# Editing a nanobody against Belliella ParE

The target is the plasmid stabilization system protein ParE from Belliella: MNYKVVWTEEAEISLSEVIDYLDKKWYQKQVLRFLEKLDKTISIVRETPLIYPEFGPLKVRRALINKQTSLFFKIEKDDIIILSVRDNKRSPRF

The starting nanobody, numbered sequentially along its chain, is: EVQLVESGGGLVQAGGSLRLSCVASGIGARLVDMAWYRQPPGNERDWVATIYQGYTNYADSVKGRFTVSRDNAKNTLYLQMNSLEPEDTATYYCWDTLRQIWGQGTLVTVSS

Structure prediction before any mutation:
Amino acid sequence: MNYKVVWTEEAEISLSEVIDYLDKKWYQKQVLRFLEKLDKTISIVRETPLIYPEFGPLKVRRALINKQTSLFFKIEKDDIIILSVRDNKRSPRF
Amino acid sequence: EVQLVESGGGLVQAGGSLRLSCVASGIGARLVDMAWYRQPPGNERDWVATIYQGYTNYADSVKGRFTVSRDNAKNTLYLQMNSLEPEDTATYYCWDTLRQIWGQGTLVTVSS
């Protein structure tokens, strides 16, 4: 199944916040490495979204980007809706 | 629906230059995390360059010769290719990382 990947405005803002934090605390190389892992994570989520278990009443799923950061999404028909990118210690409740 | 359309490919002599364009169109189209890939004849697609905000990165084989840039007002991604060599012959694709979509590709042929 070939899902379309859709980013909410909140998801793009949260990505920008993660990137700003990485740039503030670390080198540009760490930002580039994170973006590479993000691409890889989205690719896996698009190919096999059902391997990620649902949690909470809103049927949200979580994919680890790295040890510190996760991608949150849900499936709507033939779409994968990216909801947020969050630090694992600050994961939002859905 | 967002679509990516590359242009600017063609036949060029070794040592020459080309500028490729990739226009993003459709509802919600905007350039966020973009990349160029290339597929030489009979080979896999190889990563060439990435751009996100002010961050850029390049494959070792093109560093110093290729420059990725963008014009957000025109939703257009660019690849400036200088000092072209026959091994740069490939179909060049733009890639939207966040949406996971490819453009149609534009063929670059570098003759010696």

Every structure and binding effect here is a prediction, plausible but never measured.

## Across the CDR loops

The first design combines R30N and D33N in CDR1 with L98I in CDR3, and the predicted effect is strongly negative. In the starting baseline, R30 forms a salt bridge with target E12 and D33 grazes target L35. L98 rests against target W7 and L15, with a backbone hydrogen bond to W7. The edited nanobody has no reliable placement, so blame cannot be assigned.

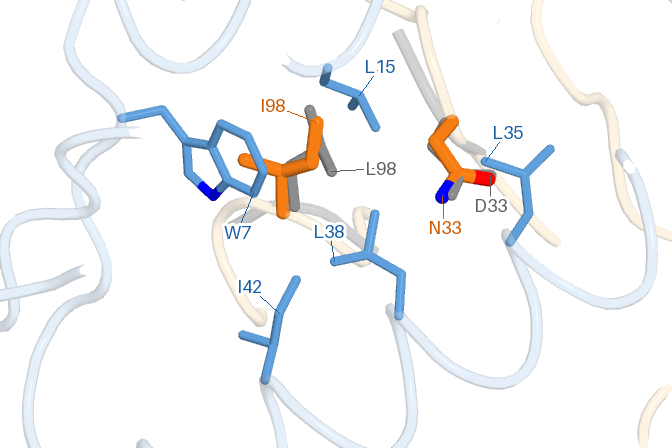
L98I and D33N overlaid on the baseline pose near target W7, L15 and L35, with old side chains gray, new ones orange and target residues blue. Each close-up shows one of several predicted models, with close polar atoms joined by dashes; the text counts only contacts that most of the models share.

Q53E and N57F in CDR2, together with T97K in CDR3, are predicted to be highly deleterious. Originally, Q53 brushes target S16 and I19, N57 meets target L32, and T97 sits against target D39. Lysine might seem a natural partner for that aspartate, but no dependable complex emerges, and any of the edits could be responsible.

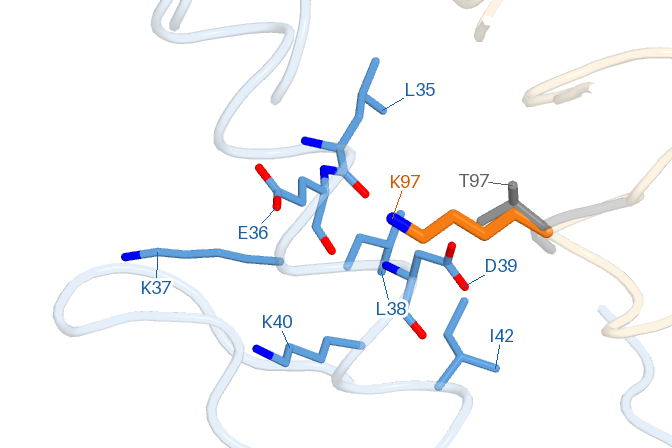
T97K overlaid on the baseline pose near target L38, D39 and K40.

On its own, R30N is computed to be very unfavorable. Asparagine is short and uncharged, so it cannot reproduce arginine's salt bridge to target E12, and the pose becomes uncertain. That charge pair probably helps anchor the nanobody, and this edit could be enough to account for the first design's result.

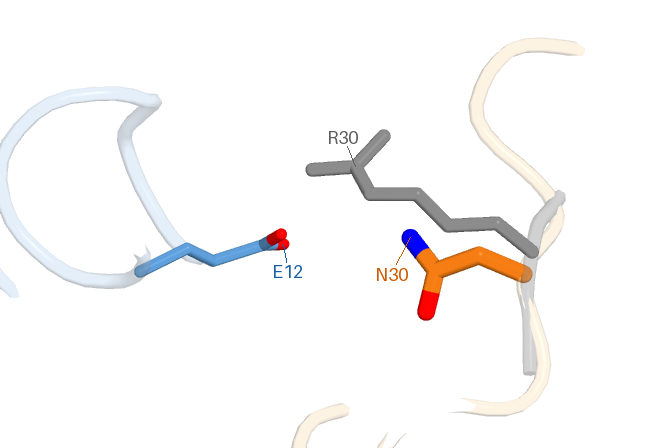
R30N overlaid on the baseline pose beside target E12.

Combining R30H, L98I and R99V has a large negative predicted effect. Histidine is shorter than arginine and mostly uncharged, making it a poor partner for target E12. However, this design also reshapes the side chain against target W7 and L15 and replaces R99, which skims target V5. With no trustworthy pose, these changes cannot be separated.

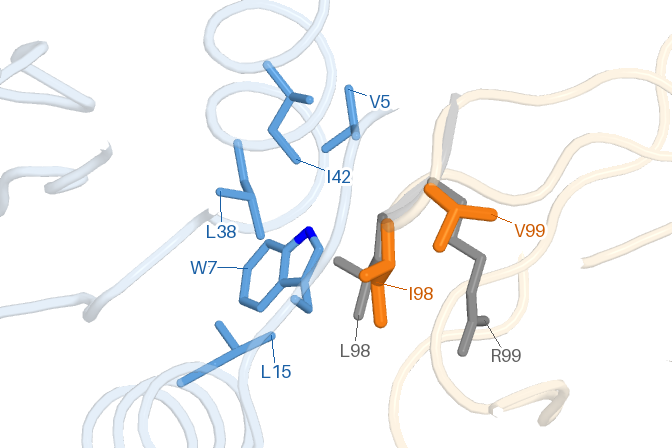
L98I and R99V overlaid on the baseline pose near target V5, W7 and L15.

## CDR2 and the target's helices

N57S is predicted to be neutral. Serine touches target L32 just as asparagine does, suggesting that one small polar side chain serves about as well as another beside this leucine. The baseline keeps N57.

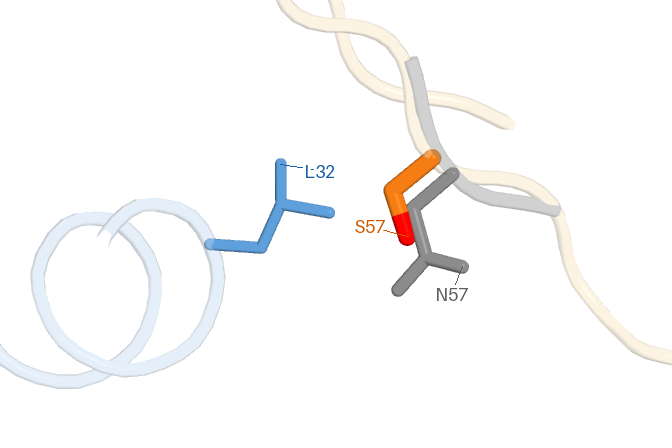
N57S next to target L32.

A design with Y52F, Y55W and L98I is computed to be strongly unfavorable. In the baseline, Y52 covers target L15, I19 and L35, while Y55 lies along target I19, D23, Q28 and V31 and hydrogen bonds to D23. The edits remove both tyrosine hydroxyls, enlarge one ring and shift the branch point of side chain 98. The resulting placement is too uncertain to show which matters.

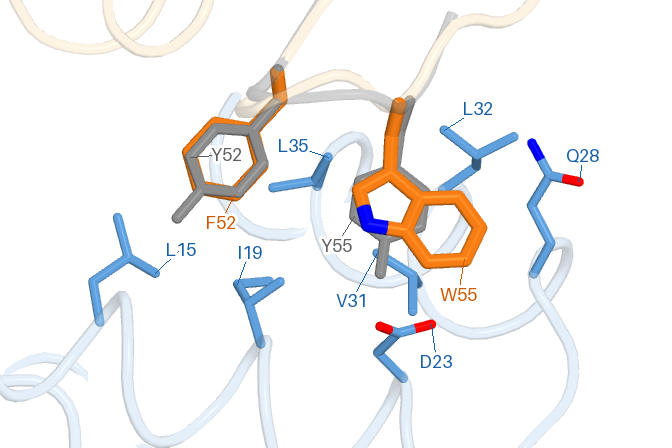
Y55W and Y52F near target L15, I19, D23, V31 and L35.

## CDR3, from target D39 to V5

For T97N, the predicted effect is negative. Asparagine keeps threonine's contact with target D39 and adds a hydrogen bond to it, but the nanobody's Q100 loses its hydrogen bond to the backbone of target S43. Since W95 and Q100 already bond to D39 in the baseline, another partner may add little while disturbing the loop.

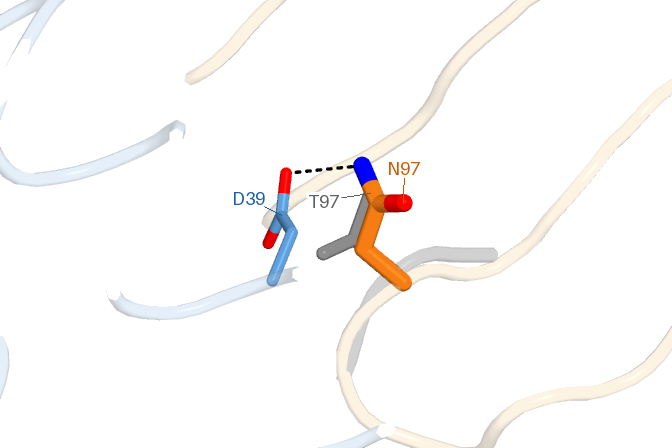
T97N beside target D39.

R99S is predicted to be severely deleterious. The arginine makes only glancing contact with target V5, yet with serine there the complex has no well-defined pose. The contacts do not explain this, though arginine's length or charge may support the loop or complement nearby acidic groups.

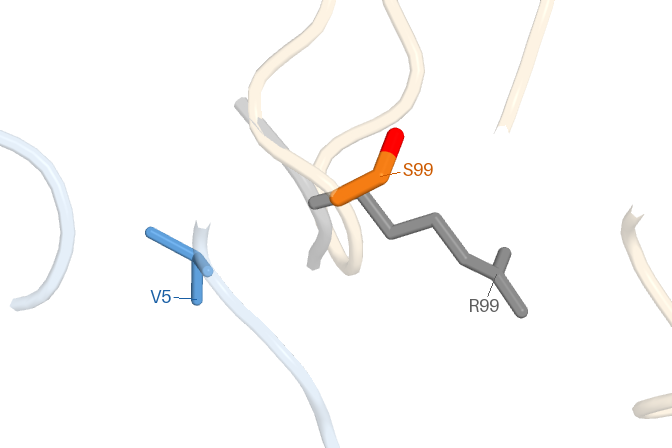
R99S overlaid on the baseline pose near target V5.

Together, D33E, L98P and Q100N are computed to be very unfavorable, and no convincing pose remains. Proline lacks a backbone NH and restricts the chain, which could upset the hydrogen bond from position 98 to target W7. Asparagine shortens Q100, which bonds to target D39 and S43 and leans on I42 and R46. Glutamate keeps a negative charge near target L35. Each is a possible cause, and the starting sequence is still the baseline.

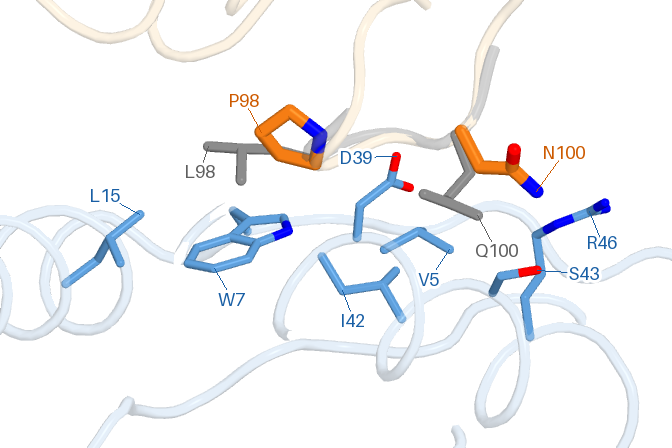
L98P and Q100N overlaid on the baseline pose near target W7, L15, D39, I42, S43 and R46.

## The helical face around target I19 and L32

The combination of G28N in CDR1 with G54D and N57F in CDR2 is predicted to be beneficial. Positions 28 and 54 make no consistent target contact before or after. Where N57 reaches only target L32, phenylalanine spreads over Q28, V31 and L32, and the nanobody's framework residue W47 now meets L32 too.

An aromatic ring suits this largely hydrophobic patch, so N57F is the likeliest contributor, although it is not tested alone. Its earlier poor showing may reflect Q53E or T97K. All three edits enter the baseline.

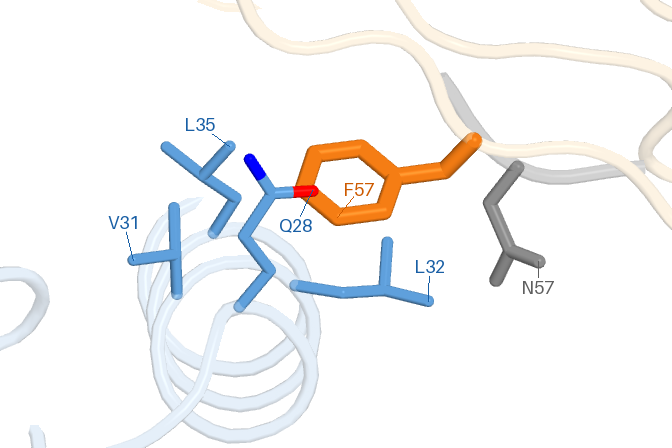
N57F among target Q28, V31, L32 and L35.

Y52M has a strongly negative predicted effect. Methionine retains the tyrosine's contacts with target L15 and L35 but loses I19. A flexible chain may be a poor substitute for a broad, rigid ring on this helix, so Y52 stays.

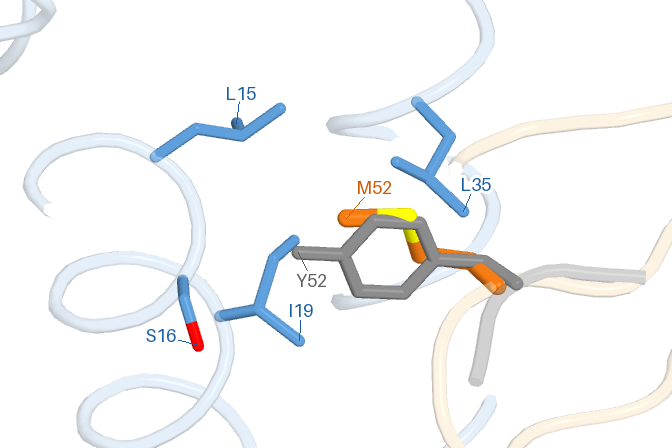
Y52M near target L15, S16, I19 and L35.

Y55L is computed to be favorable. Leucine gives up the tyrosine's hydrogen bond to target D23 and its contacts with I19, Q28 and V31, keeping only side-by-side packing with D23. Those losses do not explain the gain, though a smaller side chain might let the loop settle more comfortably near F57. L55 joins the baseline.

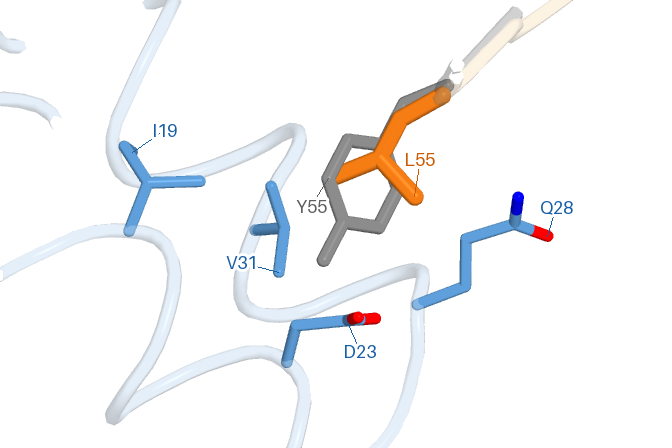
Y55L near target I19, D23, Q28 and V31.

## Around target W7, L35 and V5

The predicted effect of L98R is negative, and by a wide margin. Arginine preserves the backbone hydrogen bond and packing with target W7 but loses L15. The disruption spreads: the nanobody's Y52 also leaves target L15, and salt bridges break from its R30 to target E12 and its E1 to target K4. A long, charged side chain seems to fit this hydrophobic spot badly enough to shift its neighbors.

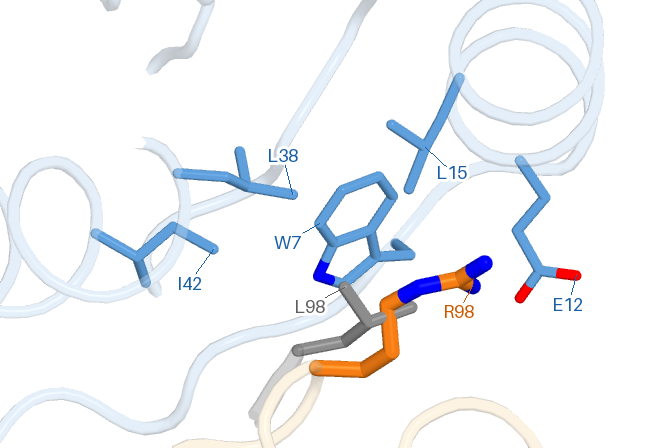
L98R among target W7, E12, L15, L38 and I42.

D33L is predicted to be beneficial. Aspartate only skirts target L35 and L38, whereas leucine settles against L35. The nanobody's F57 also gains L35, while its Y52 lets go of L15 and L35. Replacing a charge with a nonpolar side chain beside these leucines probably makes the patch easier to bury, and the edit is carried forward.

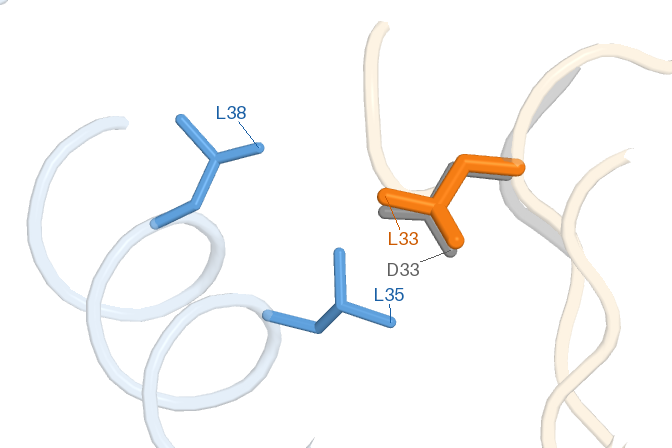
D33L beside target L35 and L38.

A design carrying M34G, F57N and R99K is computed to be highly unfavorable. Asparagine at 57 keeps only target L32, giving up Q28, V31 and L35. The nanobody's W47 loses its packing with target L32, as W95 does with D39, and L55 moves from target D23 to Q28 and V31. Position 99 still grazes target V5.

Losing the ring is a plausible cause. However, although position 34 has no lasting target contact, glycine there could also loosen the nanobody's fold.

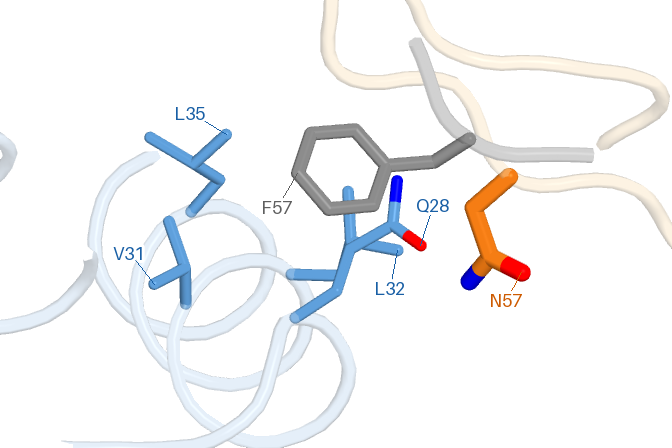
F57N near target Q28, V31, L32 and L35.

By itself, R99K is predicted to be neutral. Lysine brushes target V5 as arginine does, which points toward M34G or F57N as the trouble in the previous design. Given the result with serine, position 99 appears to need length, positive charge or both. The baseline keeps R99.

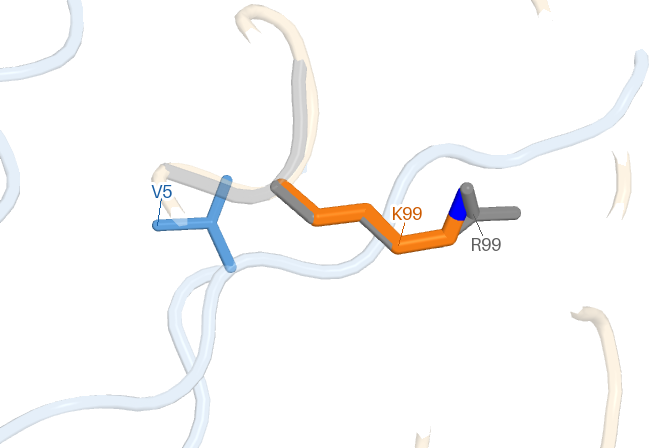
R99K near target V5.

## What ParE wants from a binder

The best design carries G28N, D33L, G54D, Y55L and N57F. Its modelled interface is confident, and the predicted effect relative to the start is strongly positive.

Its sequence is: EVQLVESGGGLVQAGGSLRLSCVASGINARLVLMAWYRQPPGNERDWVATIYQDLTFYADSVKGRFTVSRDNAKNTLYLQMNSLEPEDTATYYCWDTLRQIWGQGTLVTVSS

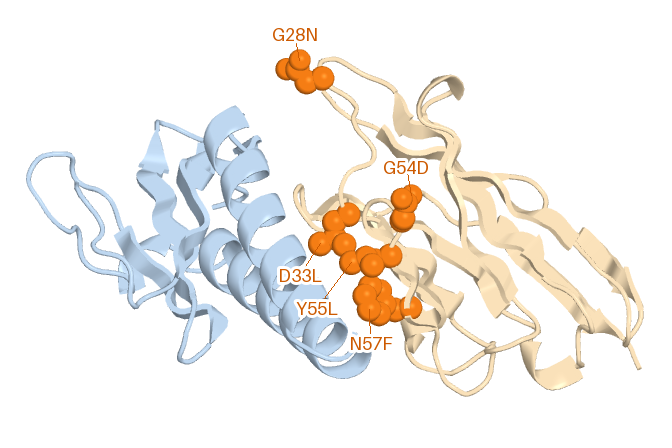
The whole final complex, with the target pale blue, the nanobody pale orange and side chains that differ from the start as orange spheres.

The predictions favor hydrophobic cover for the target's helical face. The nanobody's L33 meets target L35, and its F57 spans Q28, V31, L32 and L35 with help from W47. Position 52 does better with tyrosine, which ends up against target S16 and I19, than with methionine. At 55, leucine beside target D23 is preferred to tyrosine, while the backbone of the nanobody's T56 bonds to target Q28.

Around that patch, the predictions favor keeping R30 paired with target E12, and L98 against target W7 and L15 with its backbone hydrogen bond intact. The nanobody's W95, T97 and Q100 surround target D39, with Q100 extending to I42, S43 and R46. Position 99 accepts arginine or lysine.

The modelled results argue against removing the charge at 30, putting arginine at 98, shrinking 99 to serine or swapping T97 for asparagine. They also caution against judging edits by contacts alone, since T97N adds a hydrogen bond and is computed to be unfavorable, while Y55L gives one up and is computed to be favorable.